Refining a nanobody against an MBG domain-containing protein

The surface that the nanobody covered on its target, an MBG domain-containing protein from Pseudomonas aeruginosa, consisted mostly of loops, bordered by a strand and a short helix. All structures and effects on binding described here were predicted by computation, and none was measured.

Target sequence: VYGINQGGLGRISGNYDLDYKGNNLTINKALLNVIAEGKTKVYGDADPRLTYPVSGLRNGDSAGSILTGGLNRDAGENVGVYGINQGDLALNSGNYDLSYQGNNLTITKALLNVIADA

Starting nanobody: QVQLQESGGGLVQAGGSLRLSCAAAGRISSNGFMGWFRQAPGKEREFVGTMELSDGDPYYADSVKGRFIISRDNAKNTVYLQMNSLKPEDTAVYYCAATGDDDNPPGAFVYWGQGTQVTVSS

Predicted starting complex, target first:
């Protein structure tokens, strides 16, 4: 919210007061959407790098100046489903609200080949 | 600022192939990603595949592994999506995307193209 100031107006006479009423311009926050991409890996593999589309950047703002941190995921290396979480990804700007939609890392079974000697 | 422009979409018969191009204008950091996303009618946008620009390693969604190939032209700011063995369920608007300066925040796709329609008929 920005005030419109009286600027330059002064009292013309000591017998009268100026009544100046400023109007505010309200600037509402923009919505920044972050949606985690689902990932899969085979048991025993290294995690894929977490990635996520970002939409709603305005006025040529860079994501690096608006956001800090990054995503993480629930701990664990066994076969299963693990949440991909907002982690420490956070706004570094009062001009946005952040909406985060999570997803999962799925760890699947490894193939074990058993070959009998002839 | 980075501007992305897709091309190469169109109508193709099932089993056919199509190659999409994404030309980037502006500077993209070599430690970032470029990639492809798609959105079919009535569905959420989904990840197709990405390429890390430093070493060219691709990563693909399971639904397209073995059929789609991401590549780039090192002399040009252009990435490609070669789509082989196309199926009707590949019908979608395909979007090129790129990460921000110095991949910061890491993995954040913040530059988007306008999209190109791919229609696969049976």
């Amino acid at each position: 919210v920005y005030g419109i100031n009286q600027g330059g107006l002064g009292r013309i006479s000591g017998n009268y007061d100026l009544d100046y009423k400023g109007n505010n311009l309200t600037i509402n926050k923009a919505l920044l959407n972050v949606i985690a991409e689902g990932k899969t890996k085979v048991y025993g593999d290294a995690d894929p790098r977490l990635t996520y589309p970002v939409s709603g950047l305005r006025n040529g703002d860079s994501a690096g100046s608006i956001l800090t941190g990054g995503l993480n995921r629930d701990a664990g290396e066994n076969v299963g489903v693990y949440g991909i979480n907002q982690g420490d990804l956070a706004l570094n700007s009062g001009n946005y609200d952040l909406s985060y939609q999570g997803n999962n890392l799925t760890i699947t079974k490894a193939l074990l080949n058993v070959i009998a000697d002839a | 600022q980075v501007q992305l422009q897709e091309s190469g979409g169109g109508l193709v018969q099932a089993g056919g192939s199509l190659r999409l191009s994404c030309a980037a204008a502006g500077r993209i950091s070599s430690n970032g990603f470029m990639g492809w996303f798609r959105q079919a009618p009535g569905k959420e946008r989904e990840f197709v595949g990405t390429m890390e620009l430093s070493d060219g390693d691709p990563y693909y969604a399971d639904s397209v592994k073995g059929r789609f190939i991401i590549s780039r032209d090192n002399a040009k700011n252009t990435v490609y999506l070669q789509m082989n063995s196309l199926k009707p369920e590949d019908t979608a608007v395909y979007y090129c995307a790129a990460t921000g300066d110095d991949d910061n925040p890491p993995g954040a796709f913040v530059y988007w193209g306008q999209g190109t329609q791919v229609t696969v008929s049976s």

Residues are numbered sequentially along each chain, without an antibody numbering scheme. At the outset, the nanobody's CDR3 loop ran along target Tyr52 and Val54, its Glu52 and Asp103 formed salt bridges with target Arg49, and its framework lay against target Glu37 and Pro53. Each step mutated the parent sequence, meaning the best design so far, and was compared with it.

The first step combined Tyr59His in CDR2 with Phe109Ala in CDR3 and ranked far worse. Tyr59 had rested on target Lys39 and Pro48, and Phe109 on target Thr51. The variant could not be placed reliably, perhaps because alanine removed a large hydrophobic surface. Neither mutation was kept.

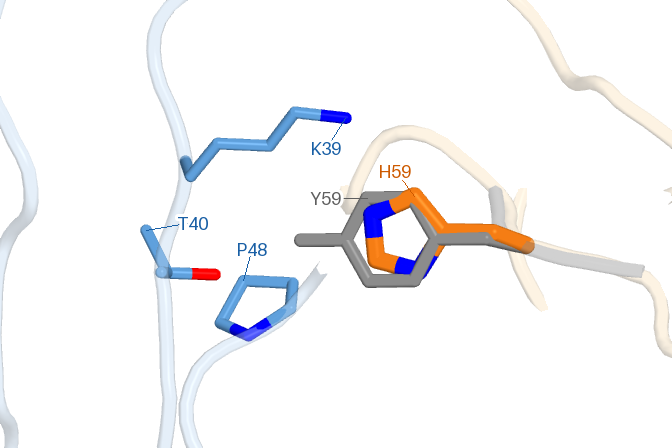
Tyr59His overlaid on the parent's pose near target Lys39, Thr40 and Pro48, with the old side chain gray, the new one orange and target residues blue. These views use one predicted model apiece and draw its polar contacts as dashes; the description keeps to bonds found in a majority of the models.

Glu52Gln and Asp57Ser in CDR2, with Pro106Asn, were predicted to be severely damaging and were dropped. No dependable complex emerged. Asp57 had lacked a stable contact, so likelier causes were neutralizing Glu52 beside target Arg49 or altering Pro106, whose backbone bonded to target Tyr52.

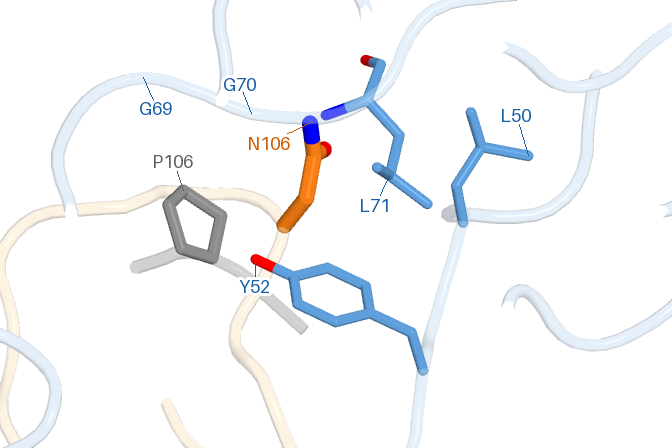
Pro106Asn overlaid on the parent's pose near target Tyr52, Gly69 and Gly70.

With Asp103Lys and Phe109Pro, the nanobody was predicted to bind far more weakly, and the parent stayed. The binding mode became uncertain. Lysine would put a positive charge where Asp103 had paired with target Arg49, and proline lacks the amide hydrogen useful for Phe109's backbone pairing with target Tyr52 and Val54.

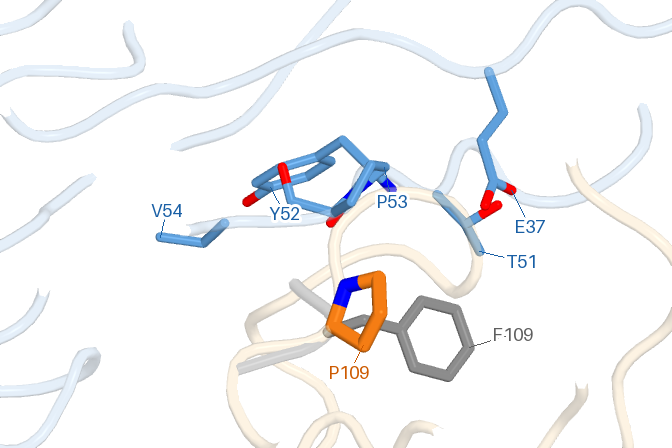
Phe109Pro overlaid on the parent's pose near target Thr51, Tyr52 and Val54.

Asn104Phe, Pro106Trp and Val110Pro together ranked much worse and were discarded. Asn104 had bonded to target Gly64 through its backbone, and Val110 had touched target Val54, Leu57 and Ala63. Two bulky rings and a relocated proline may have distorted CDR3, though no trustworthy pose was available to show it.

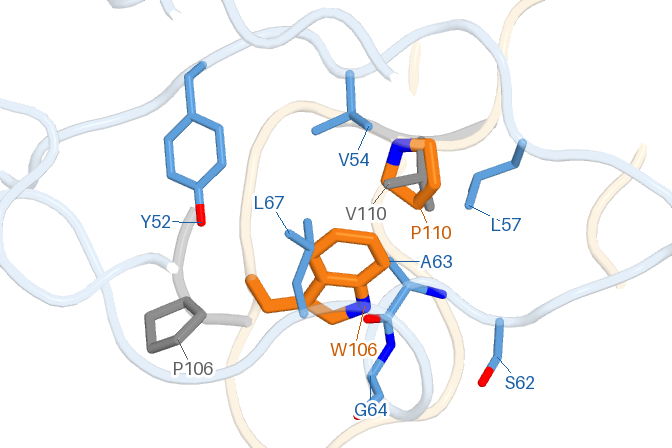
Pro106Trp and Val110Pro overlaid on the parent's pose near target Tyr52, Val54 and Ala63.

Glu52Asp with Asn104Gly was predicted to be advantageous and became the parent sequence. The shorter acid kept the salt bridge to target Arg49, while Gly104 gave up the bond to target Gly64. The nanobody's Asn31 gained hydrogen bonds to Arg49 and its Phe33 reached target Thr51, although Asp103 lost its salt bridge. The benefit may have come from this resettling.

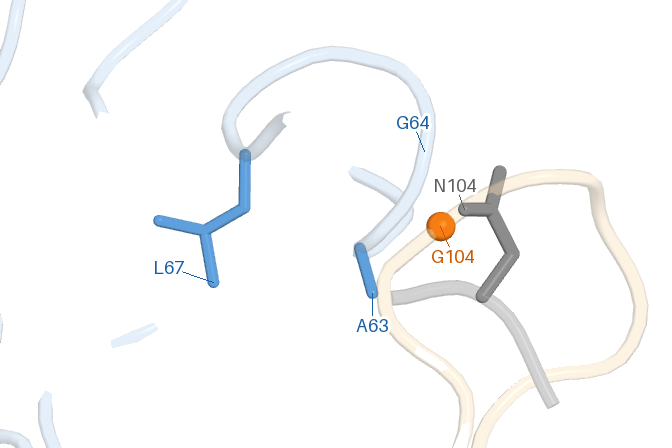
Asn104Gly beside target Ala63, Gly64 and Leu67.

The CDR3 pair Asp102Thr and Val110Met ranked far below the new parent and was set aside. Threonine lost Asp102's hydrogen bonds to target Ser62 and Gly64. Methionine still met target Ala63 but left Val54 and Leu57, suggesting that a compact, branched side chain fitted this hydrophobic patch better.

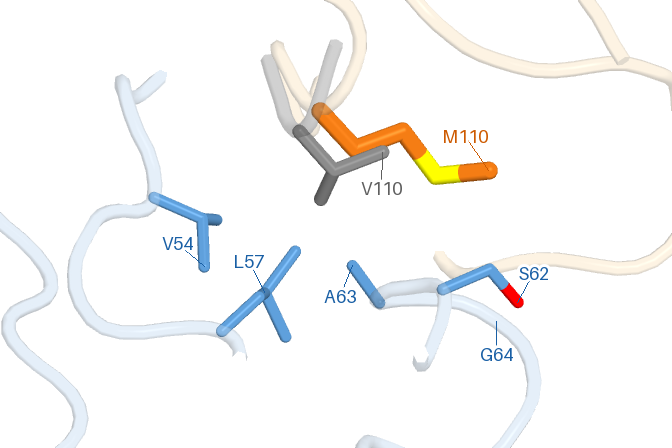
Val110Met beside target Val54, Leu57 and Ala63.

Phe33Val in CDR1, Tyr59Gln and Pro106Arg gave a design predicted to bind more tightly, and all three were carried forward. Val33 preserved the packing on target Arg49 and Thr51, and Gln59 preserved the hydrogen bond to the backbone of target Thr40. Pro106 had only grazed the target in this parent, whereas arginine lay across target Gly69 and Gly70 and formed a salt bridge with Asp88. Glycines leave room for a long side chain, so Arg106 was a plausible, though unisolated, source of the gain.

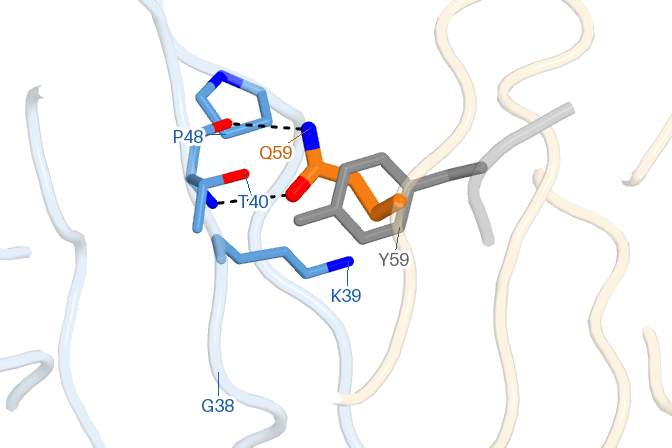
Tyr59Gln beside target Lys39, Thr40 and Pro48.

Val33Tyr with the reversion Arg106Pro was predicted to be highly damaging and went no further. The model found no convincing pose. Proline could not reach target Asp88, but the starting design had docked with proline there, so tyrosine may also have fitted poorly against target Arg49 and Thr51.

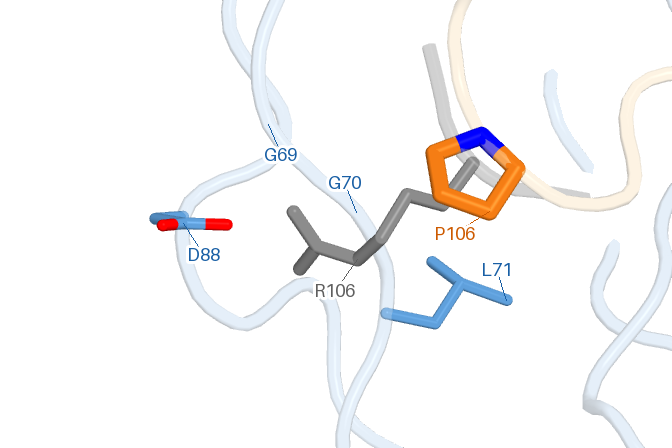
Arg106Pro beside target Gly69, Gly70 and Asp88.

Gly107Tyr and Phe109Gln ranked far worse, leaving the parent unchanged. Both original residues had paired with the backbone of target Tyr52, and Phe109 had also covered target Glu37 and Thr51. The variant's placement was unresolved, possibly because tyrosine crowded the close backbone approach while glutamine removed aromatic packing.

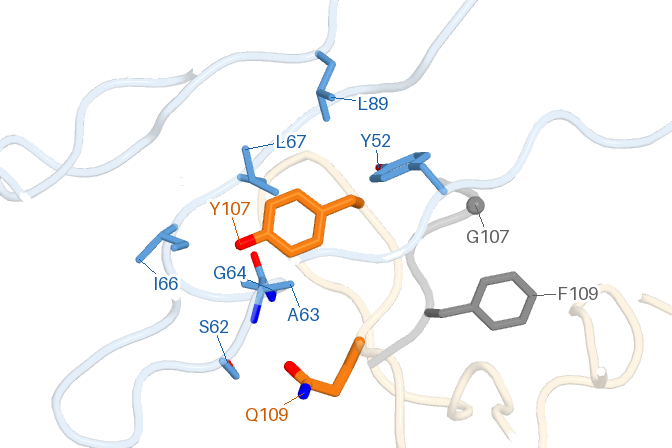
Gly107Tyr and Phe109Gln overlaid on the parent's pose near target Tyr52, Ala63 and Leu67.

Much weaker binding was predicted for Ser54Asn, Gly107Ser and Phe109Tyr, which were not retained. Tyr109 added hydrogen bonds to target Glu37 and Thr51, but Asn54 lost serine's bond to target Arg49, and Ser107 touched Thr51 without glycine's backbone pairing to target Tyr52. The new polar contacts apparently could not offset these losses.

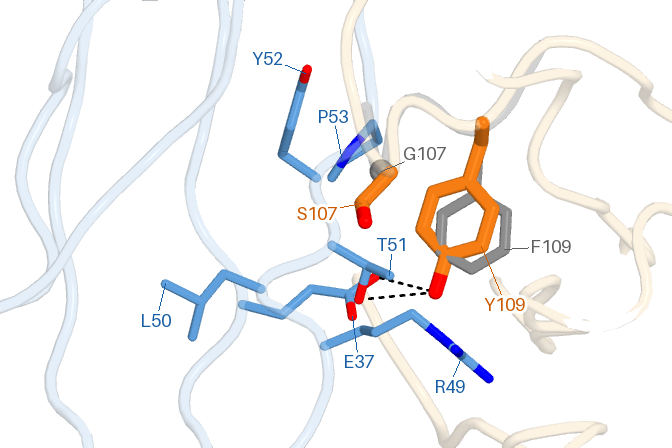
Phe109Tyr and Gly107Ser beside target Glu37, Thr51 and Tyr52.

Asp52Gly, Pro105Leu and Ala108Val were predicted to do heavy damage and were rejected. No pose could be trusted. Glycine removed an acid facing target Arg49, while larger side chains may have upset the fit of Pro105 against target Ala63, Gly64 and Leu67, or of Ala108 against target Tyr52.

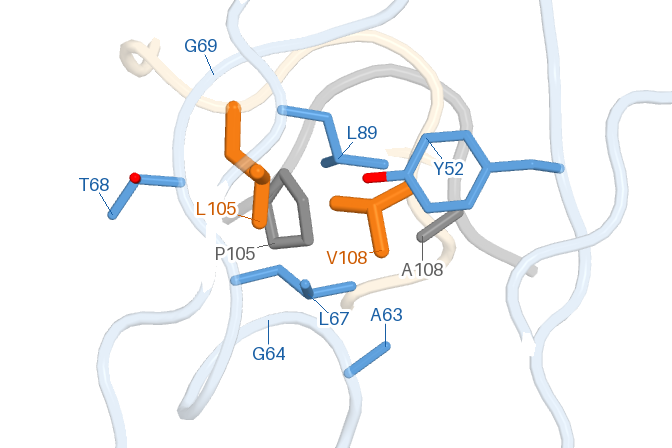
Pro105Leu and Ala108Val beside target Tyr52, Ala63 and Leu67.

A variant with Asp52Arg, Gln59Tyr and Gly104Thr ranked far behind the parent and was abandoned. It had no well-defined complex. Tyr59 had been accommodated earlier and Gly104 had hardly touched the target, so the likeliest culprit was Arg52, which would repel target Arg49.

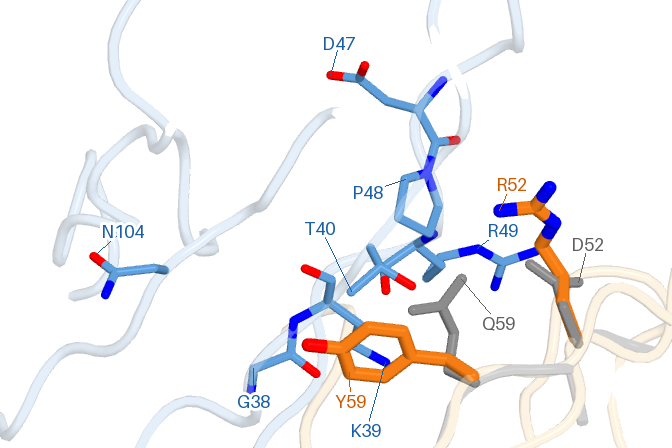
Gln59Tyr and Asp52Arg overlaid on the parent's pose near target Lys39, Pro48 and Arg49.

Gln59Val with Ala108Trp was predicted to bind much more weakly, so the parent stood. Docking was again inconclusive. Valine could not supply a side-chain hydrogen bond to target Thr40, and tryptophan was probably too large for alanine's place against target Tyr52.

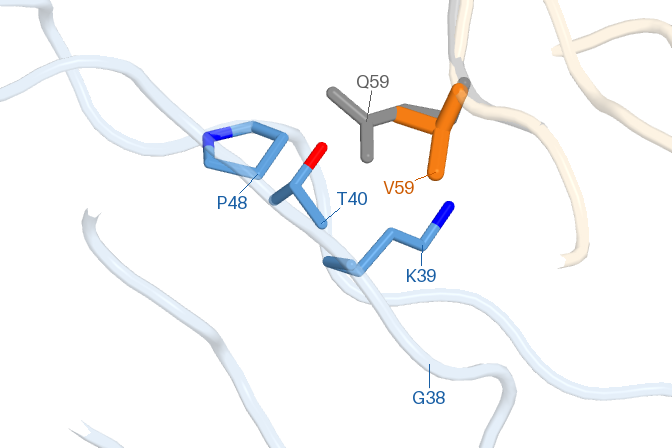
Gln59Val overlaid on the parent's pose near target Lys39, Thr40 and Pro48.

Ser54His and Asp57Glu were predicted to be tolerated, ranking about level with the parent, which was kept. Histidine lost the hydrogen bond to target Arg49, and Glu57 made no lasting contact where aspartate had skimmed target Pro48. Ser54's bond therefore seemed dispensable, which pointed to position 107 or 109 as the trouble in the earlier Ser54Asn variant.

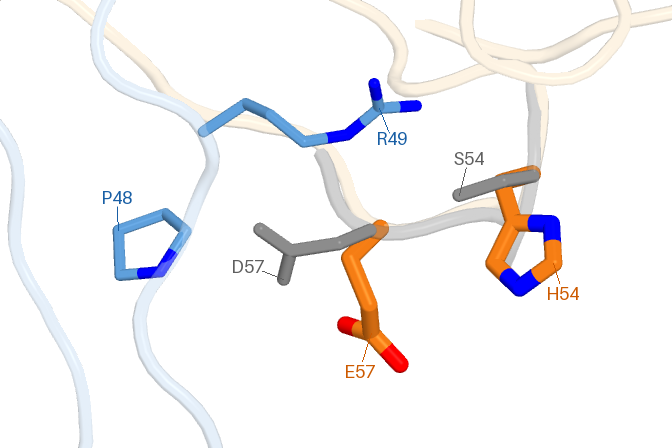
Ser54His and Asp57Glu beside target Pro48 and Arg49.

Thr50Ser in CDR2 and Gly104His ranked better and entered the parent sequence. Position 50 was marginal to the interface before and after. Histidine, unlike glycine, packed on target Gly64 and hydrogen-bonded to its backbone. Asp103 also regained its salt bridge to target Arg49, and Arg106 and Phe109 gained bonds to the backbone of target Gly70 and Val54, respectively. His104 may have steadied CDR3, although it was not tested alone.

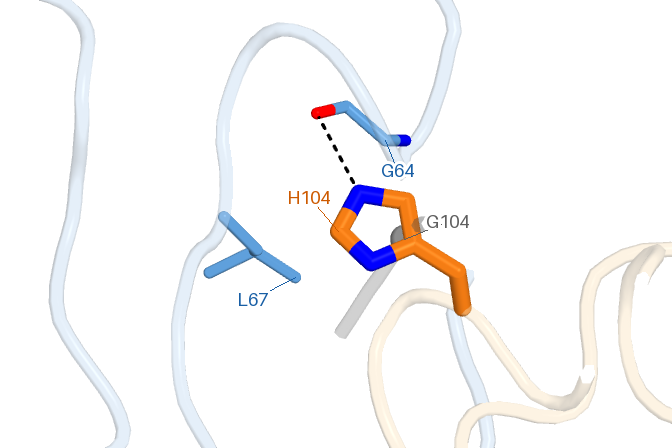
Gly104His beside target Gly64 and Leu67.

The reversions Gln59Tyr and Arg106Pro were predicted to weaken binding and were not adopted. Tyrosine made the same contacts as glutamine, but proline lost the salt bridge to target Asp88 and the hold on target Tyr52, Gly69 and Gly70. His104 also lost its hydrogen bond. This pattern implicated position 106 more than 59.

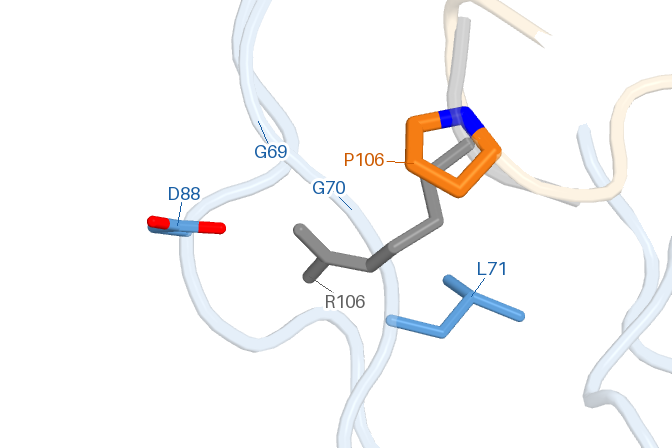
Arg106Pro beside target Gly69, Gly70 and Asp88.

Gly32Asp in CDR1, Asp52Gln and Val110Leu ranked far worse and were left out. Asp32 gained a salt bridge with target Arg49, but Gln52 lost one and merely packed there. Leucine only brushed target Ala63, where valine had packed, and Phe109 lost its backbone bond to target Val54. Relocating the acid evidently did not compensate for the combined changes.

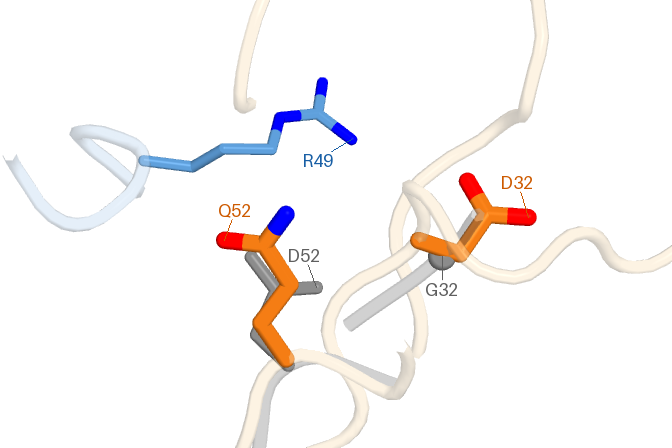
Asp52Gln and Gly32Asp beside target Arg49.

The best design overall carried Phe33Val, Thr50Ser, Glu52Asp, Tyr59Gln, Asn104His and Pro106Arg. It ranked far better than the start, and its interface was modelled with confidence.

Final nanobody: QVQLQESGGGLVQAGGSLRLSCAAAGRISSNGVMGWFRQAPGKEREFVGSMDLSDGDPQYADSVKGRFIISRDNAKNTVYLQMNSLKPEDTAVYYCAATGDDDHPRGAFVYWGQGTQVTVSS

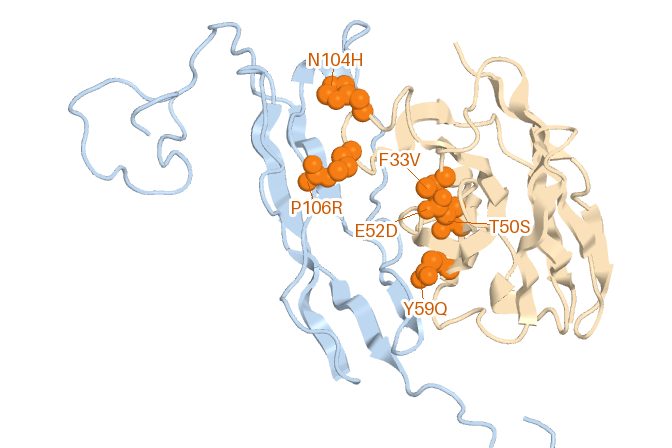
The final complex, with the target pale blue, the nanobody pale orange and side chains that differ from the start as orange spheres.

The predictions favored a binder that met target Arg49 with acids at positions 52 and 103 and reached target Asp88 with arginine at 106. Along target Tyr52 and Val54, they favored backbone pairing with a small Gly107 and Ala108 and an aromatic Phe109. At the target's helix, they favored a hydrogen-bonding side chain such as His104, together with compact Pro105 and Val110. Glutamine or tyrosine at 59 could bond to target Thr40, while framework Phe37, Phe47 and Trp112 covered target Glu37 and Pro53.

Changes to avoid were removing or reversing the charge at 52, enlarging 107 or 108, replacing Phe109 or Val110, and returning 106 to proline. Because every step combined mutations, these preferences remained inferences from the predicted patterns.